Tuning a minibinder against a Micromonospora DUF4240 protein

The surface this binder covers, on a DUF4240 domain-containing protein from Micromonospora, is mostly helical. It offers an aromatic patch of tryptophan, histidine and tyrosine, a second patch built around a phenylalanine and a cysteine, and a run of acidic side chains.

The target sequence is: MDEDEWYARHGLHPADPEPVRELLRQQTALGPSNDSLLIHLAATQLFLRGDLADVLLIWRAERSSFDAGCSVEWQLLCGAGRERTLDHLRTLGTAEADEVLAYLAECDPEDVADFDVAERSRWYEHYYAGA

The 73-residue starting binder is: DEEEEELAEWYIRELVRAAKRVFKKARRDGMEDSDSMRAFLLRKARRVLPGVSEEDIEDKLEEIMERAREELR

The predicted pose of the binder on its target:
């Protein structure tokens, strides 16, 4: 199963997010053998839903290989909004959540200032429509 | 056409951002292998710059990477 097959089956807005979550877990477990294009698509599908429960799932996939880390930009963690994501992570209080907080604190200030969930969503729709 | 130019500028800006992210990650991870970084950015550039020839894609990517390096100084 590759990016093109996954997109053809599910589009960007699958009604059930659980297959997407399972795909990300499987890709995370593959580590350096994983498919960064597929990971980016899955993270985008979850971004567009805006569920805070998916933040750490996306983070783990980003950390699972060098290519995944290059592929998954910080905005993909923030589908519910940057401030809501930061608040959520602070509430969790775990070491893993603190890693994400440190990562998000180092984002380019210009990119943070430009971030808007609705505009970012339009970018991803446009990005995958061109595929 | 002004609308097409705005869209092209948007894609170029996104590619510069992607290049900056890749450079930062490679430096942080000690993996400054230009082949892996270039391959990733080339795939992204092909997706967002449709209608640009393969010859021109590589030239355009070099421009984008240079802008990203300049912004990271």
């Amino acid at each position: 199963m590759d990016e093109d097959e996954w997109y053809a089956r599910h589009g960007l807005h699958p009604a059930d997010p659980e297959p997407v979550r399972e795909l990300l877990r499987q890709q995370t477990a593959l580590g350096p053998s994983n498919d960064s294009l597929l990971i980016h698509l899955a993270a985008t599908q979850l971004f567009l839903r805006g569920d805070l429960a998916d933040v750490l799932l996306i983070w783990r996939a980003e950390r699972s290989s060098f290519d995944a880390g290059c592929s998954v930009e910080w905005q993909l963690l923030c589908g519910a909004g940057r401030e809501r994501t930061l608040d959520h992570l602070r509430t969790l209080g775990t070491a893993e959540a603190d890693e994400v907080l440190a990562y998000l604190a180092e984002c380019d200030p210009e990119d943070v200032a430009d971030f808007d969930v609705a505009e970012r969503s339009r970018w991803y729709e446009h990005y995958y429509a061109g595929a | 056409d002004e609308e097409e130019e705005e869209l092209a500028e948007w894609y170029i800006r996104e590619l510069v951002r992607a290049a900056k992210r890749v450079f930062k990650k490679a430096r942080r991870d000690g993996m400054e292998d230009s082949d892996s970084m270039r391959a990733f950015l080339l795939r992204k550039a092909r997706r967002v710059l449709p209608g640009v020839s393969e010859e021109d894609i590589e030239d355009k990517l070099e421009e984008i990477m240079e802008r990203a390096r300049e912004e990271l100084r």

At the start, the binder's first helix sets L7, W10 and Y11 against target W123 and H126, and points K20, R17 and R28 at the acidic stretch from target E106 to D114. Its second helix rests F40 on target C70 and S71, and R47 and V48 on target Y127.

Every structure and outcome here is a model's prediction, with nothing measured in an assay. Each step mutates the binder and compares it with the running best.

Step 1. The predicted binding call for K24R is no real change. On helix 1, lysine only grazes target D108, while arginine reaches it to form a salt bridge. An exposed charge pair competes with water, which may be why it adds so little. The starting design remains the running best.

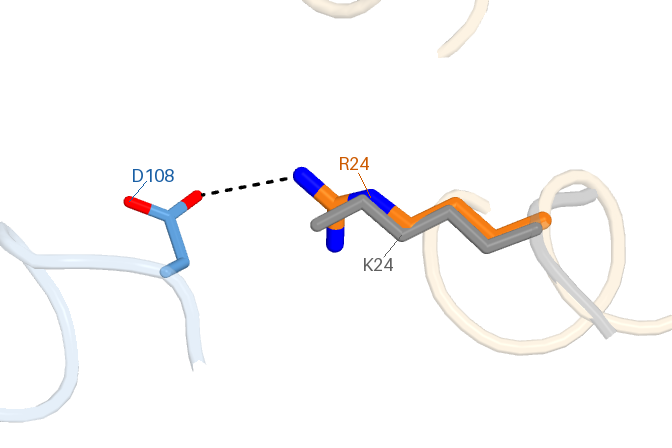
K24R beside target D108, with the old side chain in gray, the new one in orange and the target in blue. Each close-up shows one of several predicted models, with close polar atoms joined by dashes; the text goes by what most predictions agree on, which may be fewer bonds.

Step 2. Together, W10Y and L61V leave the binder's modelled affinity about where it was. Tyrosine at position 10 lies against target W123, as tryptophan does, and position 61 on helix 3 has no lasting contact with the target in either form. Neither mutation is kept.

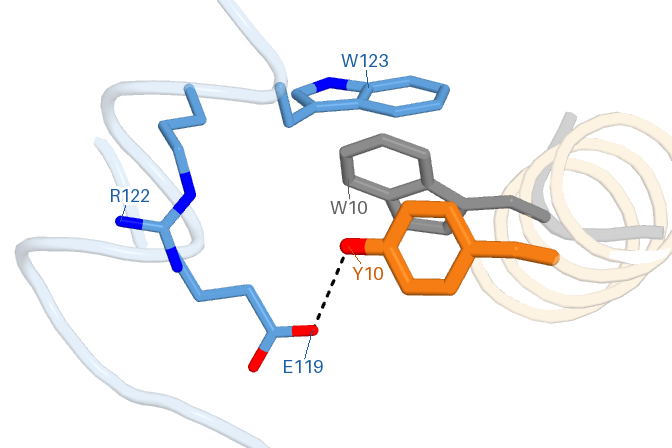
W10Y with target E119, R122 and W123.

Step 3. With Y11S and R17K, predicted binding improves on the running best. Serine keeps tyrosine's contact with target W123 and a hydrogen bond to H126, but no longer presses against that histidine. Further along helix 1, lysine keeps the salt bridge to target D111, loses the one to D114, and avoids arginine's close approach to the positive target R120. Less bulk or less repulsion could explain the gain, and this step cannot separate them. Both mutations carry forward.

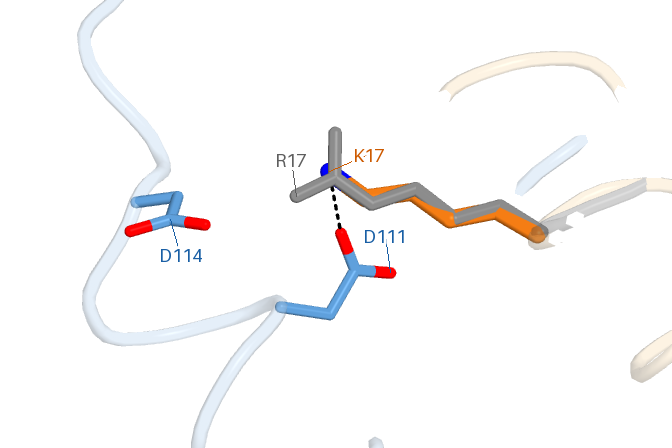
R17K with target D111 and D114.

Step 4. F40W seems to leave computed affinity intact. Both rings sit on target C70 and S71, and tryptophan adds a hydrogen bond to S71. That extra bond from helix 2 brings no clear benefit, and the mutation is dropped.

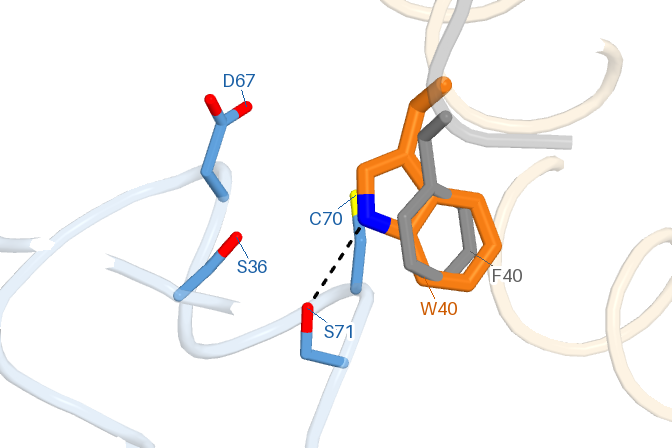
F40W with target S36, D67, C70 and S71.

Step 5. R47K is expected to weaken binding. At this helix 2 position, both side chains form a salt bridge with target E3 and lean on target Y127, so the contacts do not explain the loss. Arginine's flat, broad charged group may simply fit an acid and an aromatic ring better than lysine's small tip. Arginine stays.

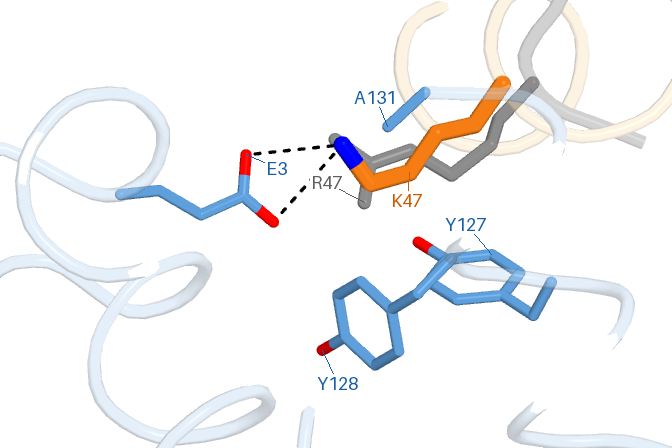
R47K with target E3, Y127 and Y128.

Step 6. Introduce W10F and S11T and what you get is a large decline in predicted binding. Tryptophan spans target R122 and W123, whereas the smaller phenylalanine reaches only W123. Threonine loses serine's hydrogen bond to target H126 and merely brushes the aromatic patch. Both mutations thin the contacts, so neither can take the blame alone, and both are discarded.

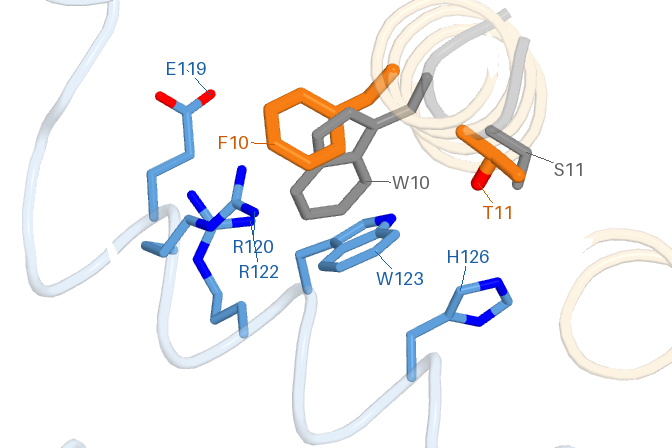
W10F and S11T with target R122, W123 and H126.

Step 7. The computed call for F40V is a large gain in binding. Valine still touches target C70 and S71 and now meets D67 too. Elsewhere on helix 2, binder S36 picks up target F66 and binder R43 picks up target L37, although R21 on helix 1 loses its salt bridge to target E73. A plausible reading is that either aromatic ring props helix 2 away from the surface, while valine lets it settle. F40V joins the running best.

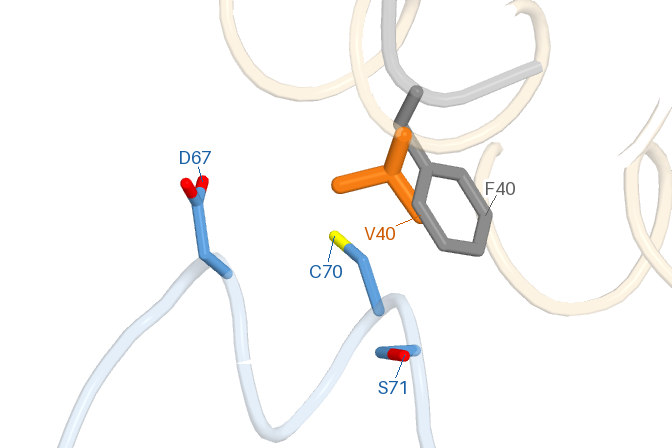
F40V with target D67, C70 and S71.

Step 8. Within helix 2, the S36H and R47Y pair sharply decreases predicted affinity. Histidine keeps a hydrogen bond to target D67 but gives up serine's contact with target F66. Tyrosine touches target E3, Y127, Y128 and A131, yet replaces the salt bridge to E3 with a hydrogen bond. The lost charge may matter, as may the added bulk at position 36. Neither is kept.

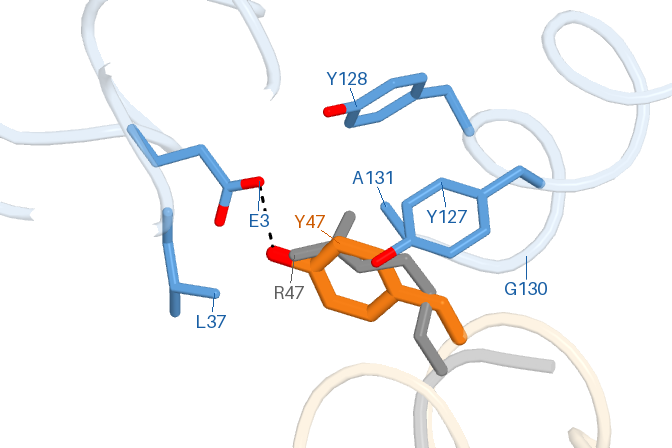
R47Y with target E3, Y127, Y128 and A131.

Step 9. For L7E with W10Y, modelled binding deteriorates badly relative to the running best. Leucine rests on target H126, which glutamate hardly reaches, and tyrosine holds target W123 but lets go of R122. Both mutations take nonpolar surface away from this end of helix 1, a possible source of the loss. The pair is set aside.

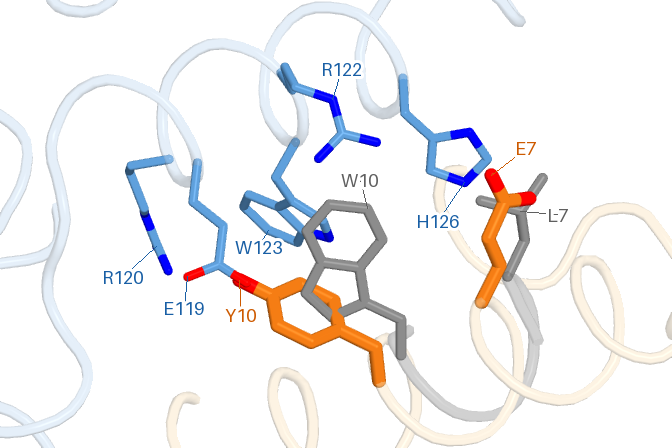
L7E and W10Y with target R122, W123 and H126.

Step 10. K24A and M31F appear to leave predicted affinity much the same. Alanine removes only glancing contacts with target E106 and D108, and in the loop, phenylalanine takes over methionine's place against target F66. Together with step 1, this suggests that position 24 contributes little. The running best stands.

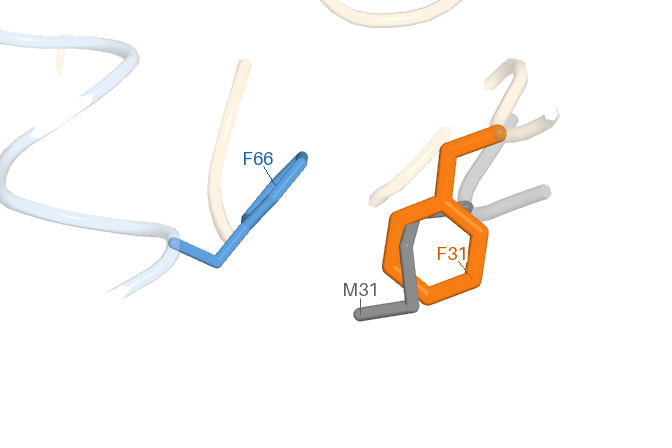
M31F with target F66.

Step 11. S34N is expected to leave binding roughly as is. This loop serine only skims target F66, and asparagine makes no lasting contact, so there is probably little at stake here. The mutation is not adopted.

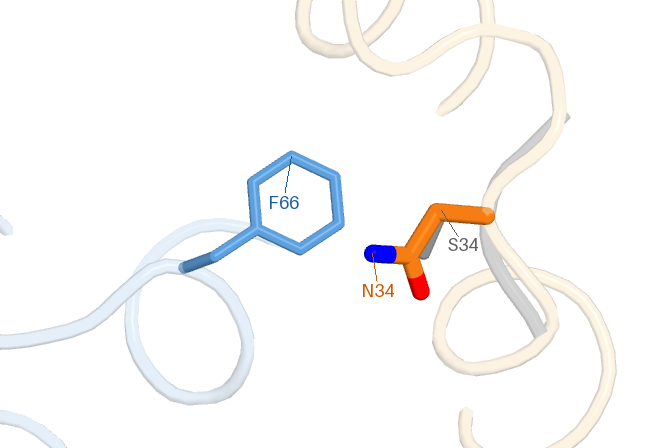
S34N with target F66.

Step 12. Introduce S11Y and you get a steep fall in predicted binding. The restored tyrosine touches target W123 but lacks serine's hydrogen bond to H126. Binder L7 also loses target H126, and binder K17 loses its salt bridge to target D111. Because this reverses one mutation from step 3, it shows that serine matters in the current design, perhaps because a large ring disturbs how helix 1 sits. Serine stays.

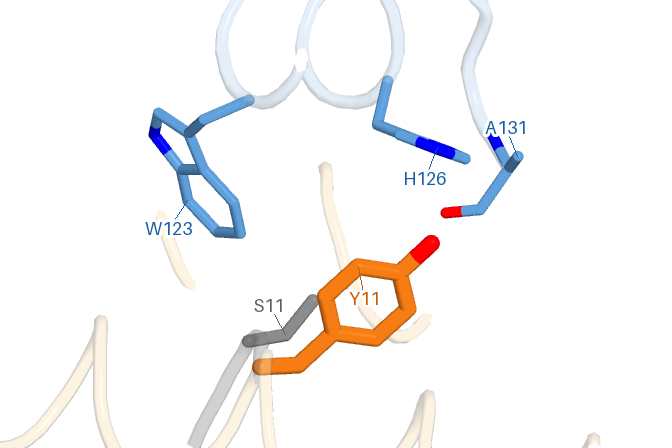
S11Y with target W123, H126 and A131.

Step 13. The modelled binding call for W10Y alone is a large loss. Tyrosine keeps target W123 and trades R122 for contact with E119 and a hydrogen bond to R120, while binder S11 loses its bond to target H126. This mutation could therefore account for step 9 without L7E. It is tolerated in step 2, alongside L61V in the starting design, so the need for tryptophan appears to depend on the surrounding binder residues. W10 is retained.

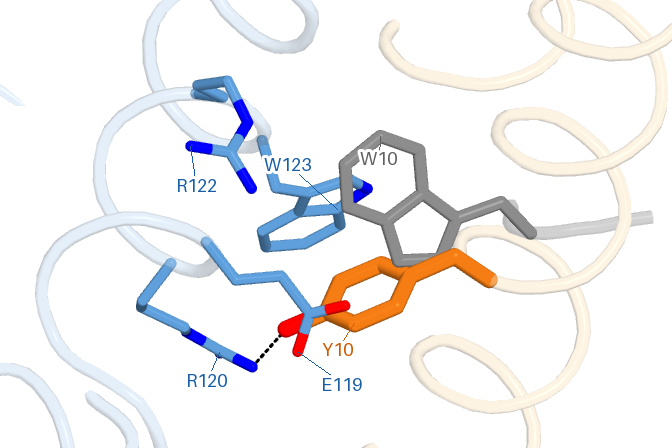
W10Y with target E119, R120, R122 and W123.

Step 14. Within the binder, K20N plus M37F decreases computed affinity. Asparagine gives up the salt bridge from helix 1 to target D108. On helix 2, phenylalanine meets target F66 more fully than methionine does, but neighboring binder S36 loses its own contact with that ring. Either effect could be responsible, and both mutations are dropped.

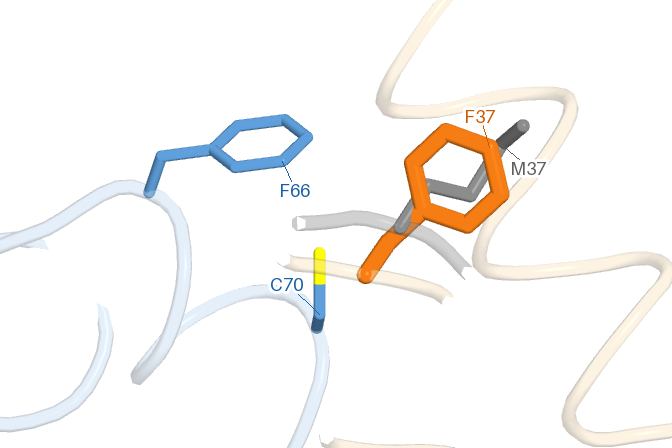
M37F with target F66 and C70.

Step 15. With V22L and S36T, predicted binding holds about level with the running best. Leucine on helix 1 covers target C70, as valine does. Threonine touches target F66 and D67 without serine's hydrogen bond to D67. These modest enlargements seem tolerated as a pair, but are not carried forward.

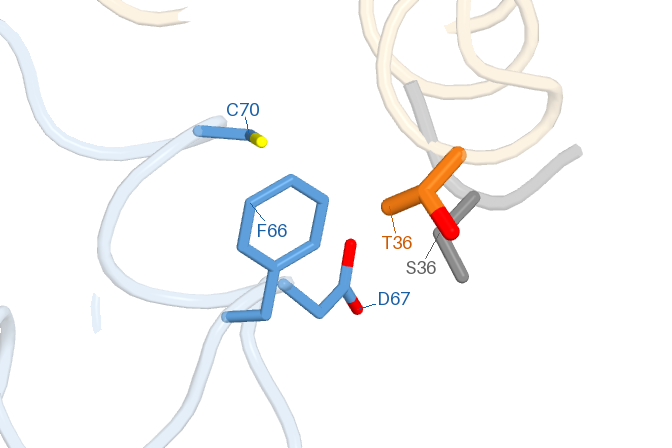
S36T with target F66, D67 and C70.

Step 16. R21Q and M31R seem to preserve modelled affinity. On helix 1, arginine's hydrogen bonds to the backbone of target G69 and C70 give way to glutamine's bonds to target Q75 and the W74 backbone, which may compensate. In the loop, arginine lies against target F66 in methionine's place. The running best is unchanged.

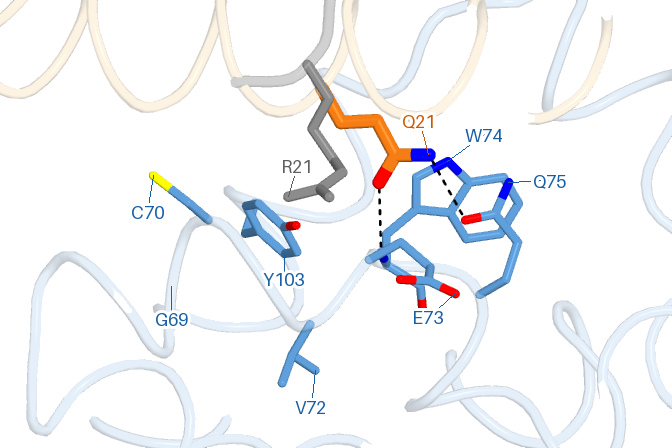
R21Q with target G69, C70, E73, W74 and Q75.

Step 17. K44A is expected to weaken binding. This helix 2 lysine lies against target S71, hydrogen bonds to its backbone and forms a salt bridge with target E73. Alanine does none of that and only grazes target Y127, so the lost reach and charge are the likely cause. Lysine stays.

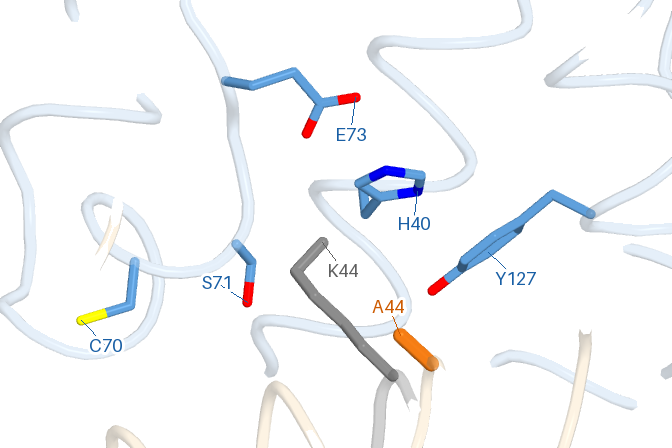
K44A with target S71, E73 and Y127.

Step 18. Introduce S11P and V40I and the prediction is a decline in binding. Proline loses serine's hydrogen bond to target H126 and, lacking a backbone NH, tends to distort helices. Isoleucine keeps target D67 and C70 but loses S71, while binder S36 comes away from target F66. The two effects cannot be separated, and neither mutation is kept.

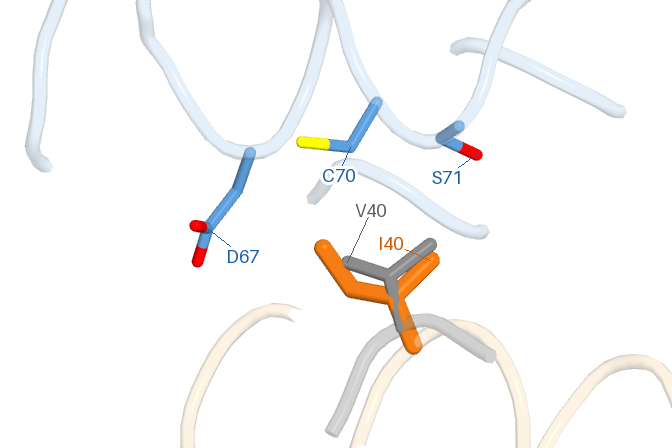
V40I with target D67, C70 and S71.

The overall best is the design from step 7, carrying Y11S, R17K and F40V. It is predicted to bind far better than the start, and its interface is modelled with confidence.

Its sequence is: DEEEEELAEWSIRELVKAAKRVFKKARRDGMEDSDSMRAVLLRKARRVLPGVSEEDIEDKLEEIMERAREELR

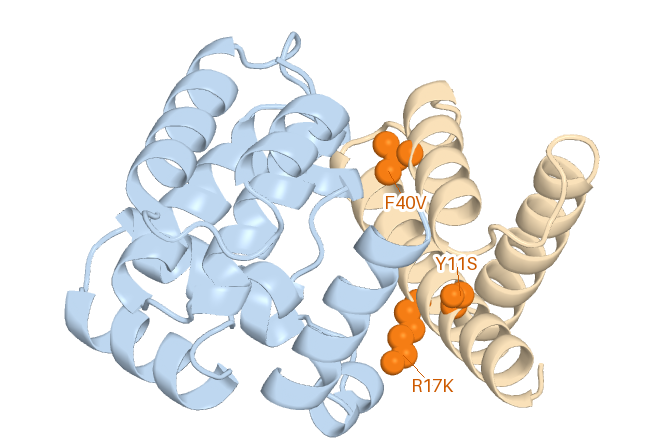
The final complex, with the target in pale blue, the binder in pale orange and the side chains changed by Y11S, R17K and F40V as orange spheres.

So what does this target want from a binder? Around target W123 and H126, the predictions favor tryptophan at binder position 10 next to a small, hydrogen-bonding serine at 11, with L7 resting alongside. Over target D67, C70 and S71, they favor a compact valine at position 40. Positive side chains also carry the interface: arginine is preferred to lysine at 47, facing target E3 and Y127, and lysine to alanine at 44, facing target S71 and E73. Binder K17 and K20 pair with the acidic stretch, though neither is tested alone.

Binder positions 21, 22, 24, 31 and 34 look more forgiving, mostly on the evidence of paired mutations. In this design, the predictions argue against aromatic bulk at 11 or 40, a smaller ring at 10, and trimming the long basic side chains at 44 and 47.